The binder covers a surface of GTP pyrophosphokinase rsh, from Bacillota, that is built from both loops and helices. An acidic loop lies beside a cluster of lysines and arginines, with aliphatic and aromatic side chains close by. The binder, a 68-residue miniprotein, meets this surface with two helices and the loop that follows them.

Target sequence: MEEMRTKEKQILYDQALYEKAYEFAKEKHGTQKRIGGDPYITHPVAVADILKKEGYDIEYQIVALFHDLLEDTDATEDEIRSIAGEEVLQAVKLLTKEKGYDMQTYVTRIRQNPIAYAVKGADRLHNLRTASCTSRHFRQKYITETETWYLSFRPDIPAEVEKLKQTLTDENTDNRFSQASSE

Starting binder sequence: QPPPPGSPEGVRFASWPEKRQTRYLEWERLRRALAAARAAGDAVLADEIEGAIAEVPDSDSMDVPTPV

The two are predicted to dock like this:
Amino acid sequence: MEEMRTKEKQILYDQALYEKAYEFAKEKHGTQKRIGGDPYITHPVAVADILKKEGYDIEYQIVALFHDLLEDTDATEDEIRSIAGEEVLQAVKLLTKEKGYDMQTYVTRIRQNPIAYAVKGADRLHNLRTASCTSRHFRQKYITETETWYLSFRPDIPAEVEKLKQTLTDENTDNRFSQASSE
Amino acid sequence: QPPPPGSPEGVRFASWPEKRQTRYLEWERLRRALAAARAAGDAVLADEIEGAIAEVPDSDSMDVPTPV
């Protein structure tokens, strides 16, 4: 056979592109860690996996892999454009907070880009699912921020917020109401 | 305090975007202050510093801004 079928060629192209993007992101994040101690690369990979399992195209998965590169590394716009093109670069730029950014403007622009919107929602979901290892203060901050800005991004976010709230309640709460004799 | 210039950590720090450098410096300052408050047994101050530390990471990231 002198040619692969068009669909099979596209699948192989997407797999090769994903691998190239993964290796670039892994290199750029290097030894960076999440608050819980895991290598930072595990977060972009988990976000990409959420989107892949939900049937999102390759561009969504690569934006997930790249979404913190401009924020947290020495990766350049030209490098991202060279690997994955302008559409991916534009979504990564929207996901990158600039100095002095306005949160309402940031969220509004993300909602207007289908790729950035889906990636931000999955990003928030993964962070909610992995936040139980963080300090009480971080969990409280993260719950408040999610309720203010991100509840509508995905139907599964509200339930994860309630699970995270429960971790704070379990640490502080005796199931009994008042115990005047204990004071 | 920035990591030592010329060390691997110092080279990585110097390569970061400015606002990540700023988050690292604030993070390191607060962690030292927390250790001092705990050593002094000042639980109220330690709790206040923990609150400040929680505000340092970017709100959309659980990244620890360290060069290592």

Every structure and binding outcome here comes from computational prediction, not from measurement. Each mutant is built on and compared with the baseline, the best design up to that point, and all edits are in the binder.

With tryptophan in place of Phe13, the first mutant is expected to bind just as tightly as the starting design. Neither ring makes a lasting contact with the target from this site in the first helix, so the larger one appears to have nothing to engage. The baseline is unchanged.

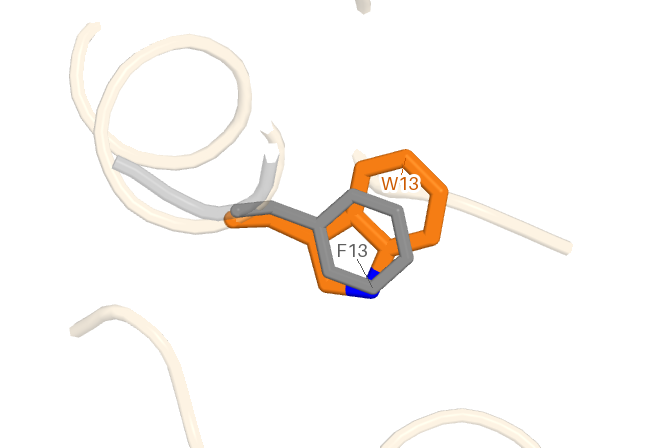
Tryptophan in place of Phe13, with the old side chain gray and the new one orange; target residues, blue in the close-ups, are too distant to be drawn here. Each close-up shows one of several predicted models, with close polar atoms joined by dashes; the description keeps to bonds found in a majority of the models.

A mutant with leucine in place of Asp63 is predicted to perform on a par with the baseline. In the binder's loop, the aspartate rests against the target's Tyr40, close to the like charge of Asp72. Leucine removes that repulsion and lies against Gln32, Tyr40 and Asp72, but the seemingly better fit brings no clear gain and is not adopted.

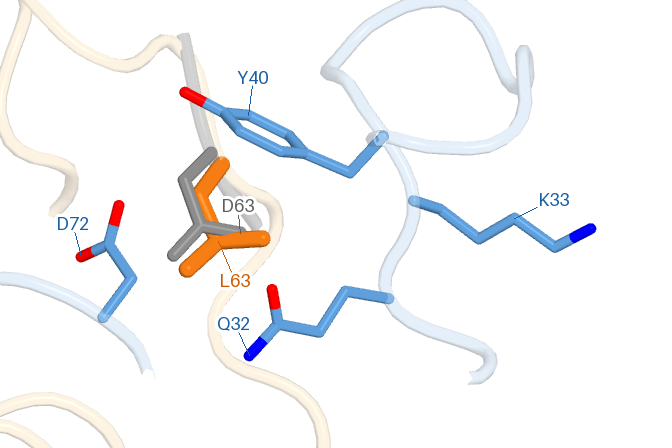
Leucine in place of Asp63, with target residues Gln32, Lys33, Tyr40 and Asp72.

The predicted effect of tyrosine in place of Pro57 on binding is positive. Both loop residues contact the target's Ile35 and Phe138 and form a backbone hydrogen bond to Lys141. The aromatic ring may fill this hydrophobic patch better, enough to outweigh the loss of a salt bridge between binder Asp58 and target Lys97. This mutant becomes the baseline.

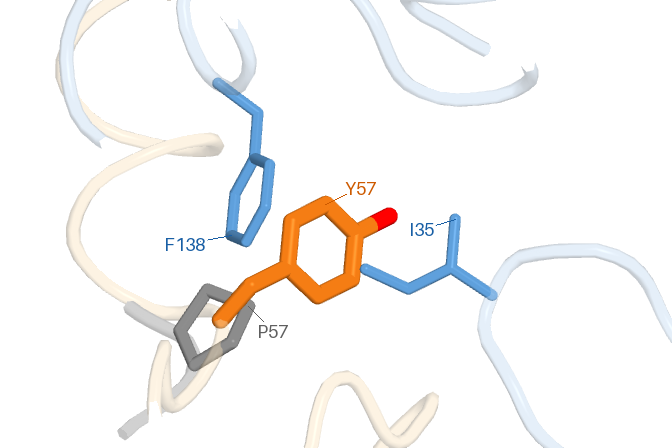
Tyrosine in place of Pro57, with target residues Ile35 and Phe138.

With tyrosine in place of Arg12, leucine in place of Glu55 and alanine in place of Tyr57, the modelled complex is far less stable. The edits remove Glu55's salt bridge to target Lys141 and the ring that covers target Ile35 and Phe138, whereas Arg12 only grazes the target. The mutant cannot be placed reliably and is discarded, with no single edit identifiable as the cause.

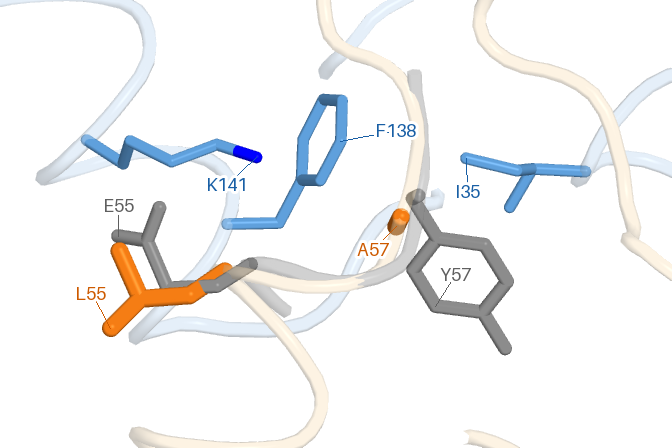
Alanine in place of Tyr57 and leucine in place of Glu55, with target residues Ile35, Phe138 and Lys141.

As a result of methionine in place of Arg20, aspartate in place of Glu50 and leucine in place of Tyr57, predicted affinity falls sharply. Again the binding arrangement is too uncertain to read. Methionine cannot keep Arg20's salt bridge to target Asp72, and leucine may be a poor substitute for the ring, but the edits cannot be separated. The baseline stands.

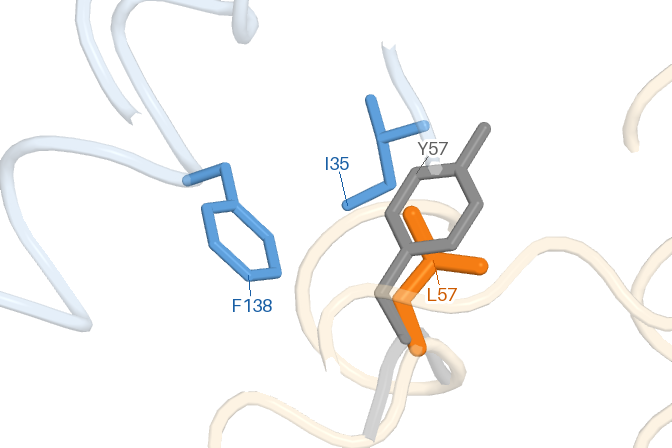
Leucine in place of Tyr57, with target residues Ile35 and Phe138.

One would expect alanine in place of Gly51 to leave binding as tight as before. Its methyl group turns a glancing contact between the binder's second helix and target His137 into a firmer one, apparently too small a change to matter. Glycine stays.

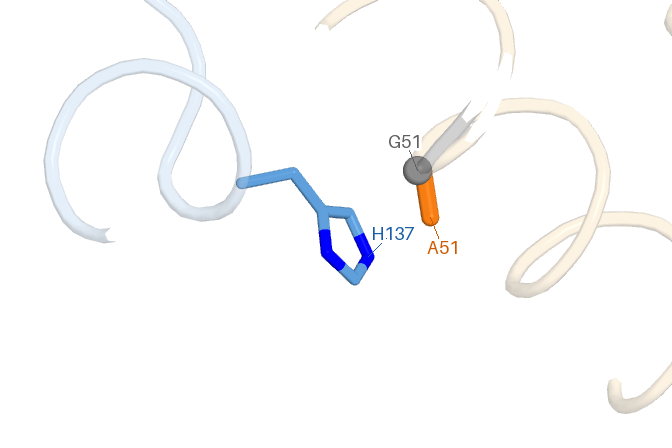
Alanine in place of Gly51, with target residue His137.

Against the target, a mutant with arginine in place of Trp16 is predicted to perform worse than the baseline. The tryptophan, in the first helix, only brushes target Gln32, while the arginine donates a hydrogen bond to the backbone of target Asp72. The contacts do not explain the decline, although the new charge finds no salt bridge in this setting. The edit is set aside.

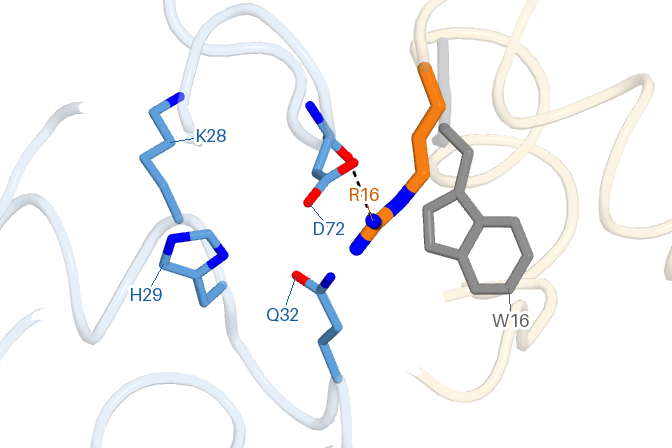
Arginine in place of Trp16, with target residues Lys28, His29, Gln32 and Asp72.

Together, tryptophan in place of Phe13, arginine in place of Pro17 and leucine in place of Asp63 have a positive effect on predicted binding. Trp13 now reaches target Asp74, and Leu63 again lies against Gln32, Tyr40 and Asp72. Arg17 gives up the proline's contacts with target Asp72 and Thr73, which binder Trp16 takes over, while binder Arg20 and Arg23 lose their salt bridges to Asp72. The first helix thus seems to settle differently. Trp13 and Leu63 were each neutral earlier and Arg17 is untested alone, so the credit belongs to the combination, which becomes the baseline.

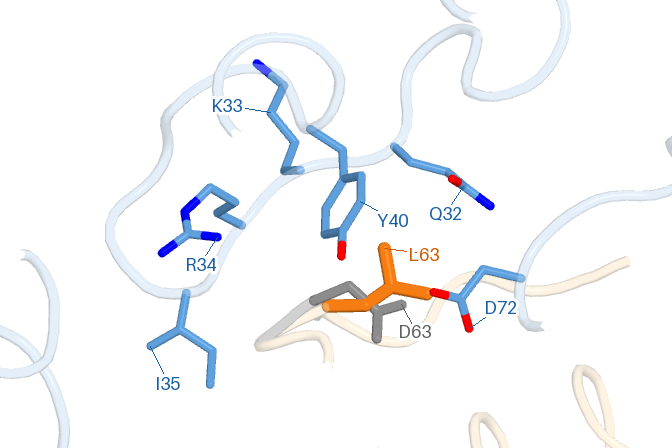
Leucine in place of Asp63, with target residues Gln32, Lys33, Arg34, Ile35, Tyr40 and Asp72.

With lysine in place of Arg12, histidine in place of Ser59 and alanine in place of Asp60, the complex is computed to be less stable. Lys12 gains a salt bridge to target Glu77, but the binder's loop loses Ser59's hydrogen bond to target Glu145 and Asp60's salt bridges to Lys97, Lys120 and Arg124. Backbone hydrogen bonds to target Lys141 also disappear. Loss of this polar anchoring is a plausible cause, though no edit is isolated, and none is kept.

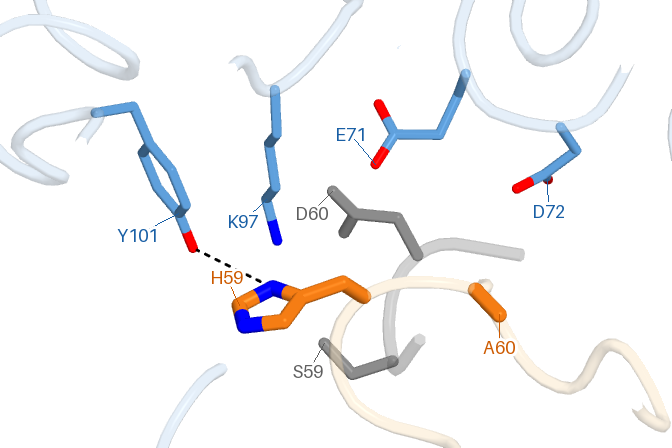
Alanine in place of Asp60 and histidine in place of Ser59, with the old binder laid onto the new pose and target residues Glu71, Asp72, Lys97 and Tyr101.

Alanine in place of Val64 lowers the predicted affinity. This loop position keeps its backbone hydrogen bond and its contact with target Lys33, but the shorter side chain no longer reaches Ile35. The lost hydrophobic contact probably accounts for the decline, and valine is retained.

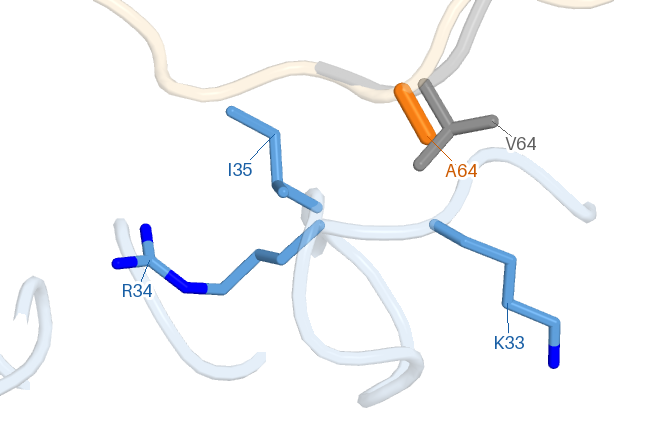
Alanine in place of Val64, with target residues Lys33, Arg34 and Ile35.

Arginine in place of Trp16, made on the present baseline, is expected to bind the target far more tightly. Here the tryptophan lies along target Asp72, Thr73 and Asp74. The arginine instead contacts Leu70 and Glu98, hydrogen-bonding to the backbone of the former and forming a salt bridge with the latter, and binder Arg12 also meets Glu98. Since the same edit was unfavorable before, the intervening changes presumably position the helix so that the charge can find a partner. This mutant becomes the baseline.

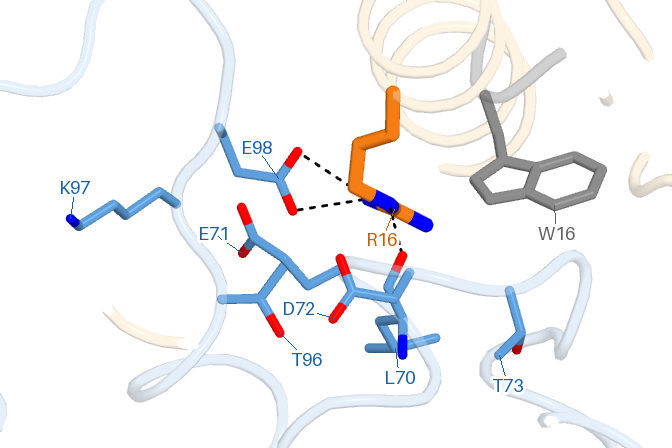
Arginine in place of Trp16, with target residues including Leu70, Asp72, Thr73 and Glu98.

A mutant with histidine in place of Arg12, glycine in place of Glu55 and alanine in place of Asp58 performs on a par with the baseline in the prediction. His12 still touches target Glu98, losing both the salt bridge to Glu77 and the repulsion from Lys93. Ala58 removes a negative charge near target Glu71 and Asp72, and position 55 remains peripheral. Gains and losses may cancel, and the baseline is unchanged.

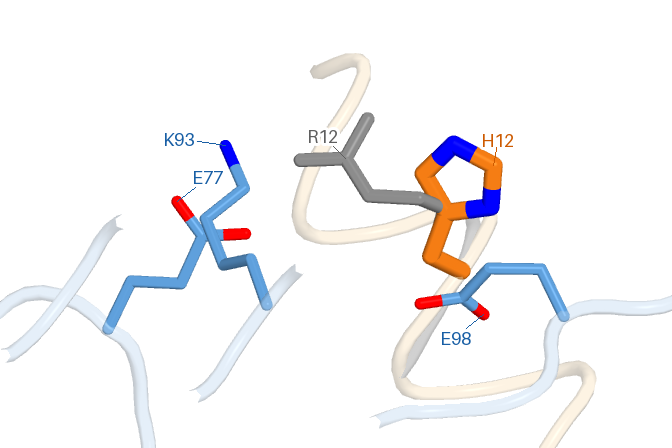
Histidine in place of Arg12, with target residues Glu77, Lys93 and Glu98.

The combined effect of tyrosine in place of Glu9, serine in place of Gly51 and valine in place of Tyr57 on predicted binding is negative. Tyr9 trades a hydrogen bond to target Glu77 for contact with Asp78, and Ser51 meets target His137. Binder Arg16 pairs with target Glu77 and loosens its hold on Leu70 and Glu98. Val57 keeps the tyrosine's partners but may cover them less fully. The cause is unresolved, and the mutant is dropped.

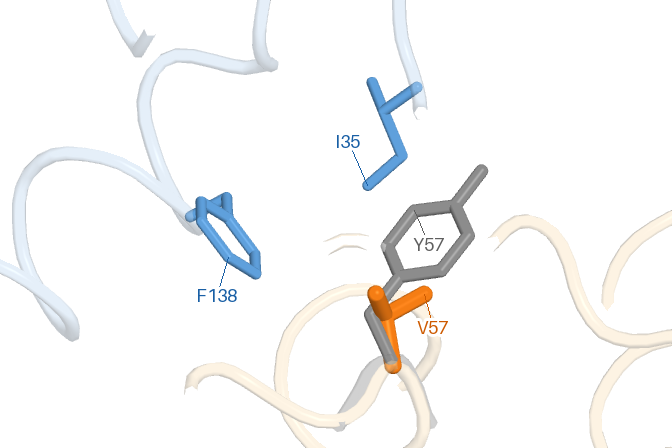
Valine in place of Tyr57, with target residues Ile35 and Phe138.

With glutamate in place of Asp60, the modelled complex is equally stable. The longer side chain keeps the salt bridges to target Lys97, Lys120 and Arg124 and adds a hydrogen bond to Tyr150, while remaining near the acidic Asp123 and Glu145. The charge seems to matter more than the length, and aspartate stays.

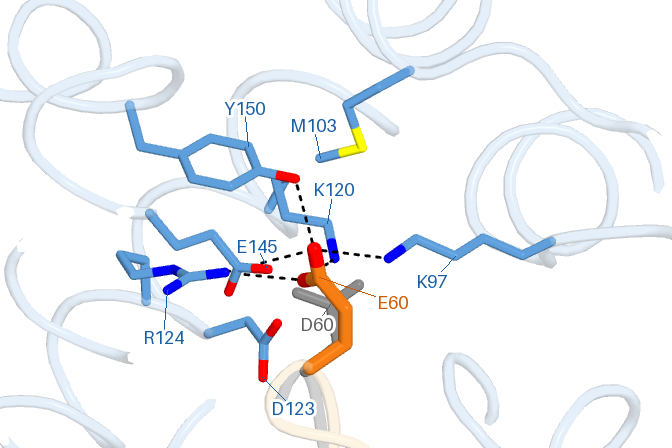
Glutamate in place of Asp60, with target residues including Lys97, Lys120, Arg124 and Tyr150.

Predicted affinity holds with threonine in place of Glu50. Threonine sits against target His137, which the glutamate only skims. As at position 51, closer contact between the second helix and this histidine seems to add little, and the edit is not adopted.

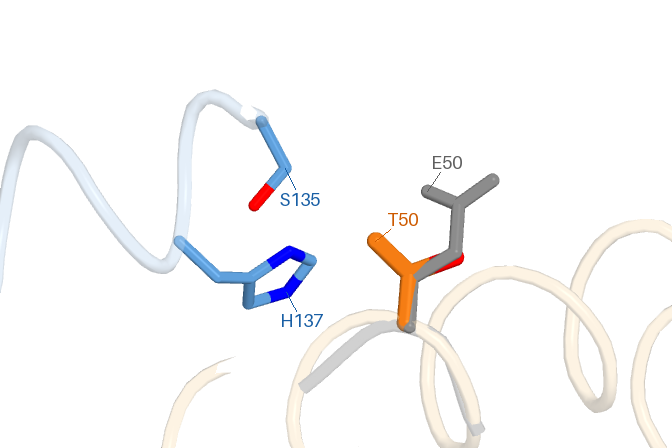
Threonine in place of Glu50, with target residues Ser135 and His137.

One would expect a mutant with asparagine in place of Glu9 to bind as tightly as the baseline. The neutral amide relieves repulsion from target Glu77 and Asp78 but loses the hydrogen bond to Glu77's backbone. Binder Arg16 shifts toward Glu77 as it did with Tyr9, so that shift alone is unlikely to explain the earlier decline. Glutamate remains.

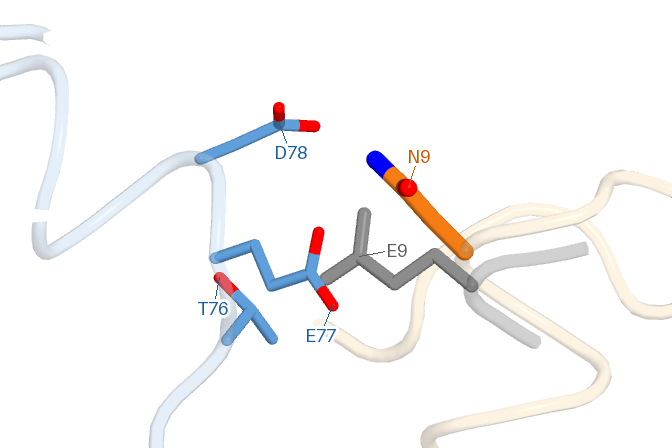
Asparagine in place of Glu9, with target residues Thr76, Glu77 and Asp78.

Against the target, a mutant with arginine in place of Trp13 is predicted to match the baseline. Arginine preserves the hydrogen bond to the backbone of target Asp74 but loses the ring's contact with that residue, and binder Arg20 releases target Thr73. These contacts appear dispensable here, and the baseline stands.

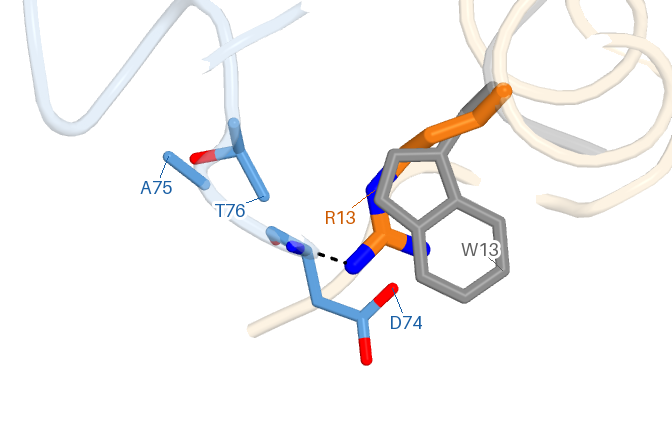
Arginine in place of Trp13, with target residues Asp74, Ala75 and Thr76.

The best design overall carries Trp13, Arg16, Arg17, Tyr57 and Leu63. It is predicted to bind far better than the starting design, with a confidently modelled interface.

Final binder sequence: QPPPPGSPEGVRWASRREKRQTRYLEWERLRRALAAARAAGDAVLADEIEGAIAEVYDSDSMLVPTPV

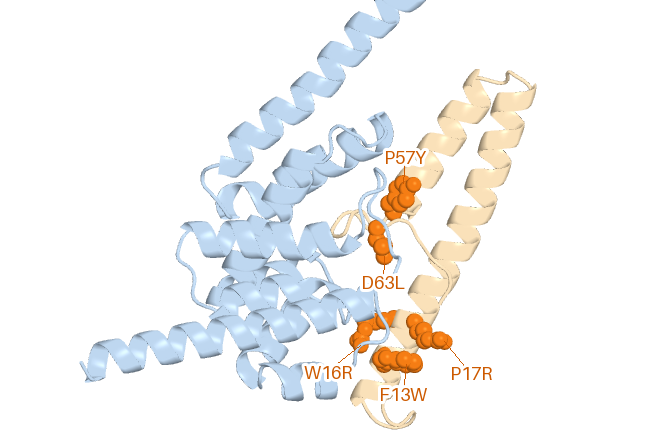
The whole final complex, with the target pale blue, the binder pale orange and the side chains that differ from the start shown as orange spheres.

The predictions favor a binder whose first helix presents positive charge to the target's acidic residues: Arg16 to Glu98, Arg17 and Arg20 to Asp74, and Lys19 to Glu71. Arginine at position 16 helps only in the background containing Trp13, Arg17 and Leu63. In the binder's loop, the models favor tyrosine at 57 and valine at 64 against the hydrophobic patch of target Ile35 and Phe138, which the untested Met62 also covers. Position 60 suits either acidic residue, facing target Lys97, Lys120 and Arg124, with Ser59 bonded to target Glu145 alongside.

Binder positions 9, 13, 50 and 51 tolerate some variation without predicted gain. The changes to avoid are shortening Val64 and, on the less direct evidence of combined edits, removing the ring at 57 or the polar side chains at 59 and 60.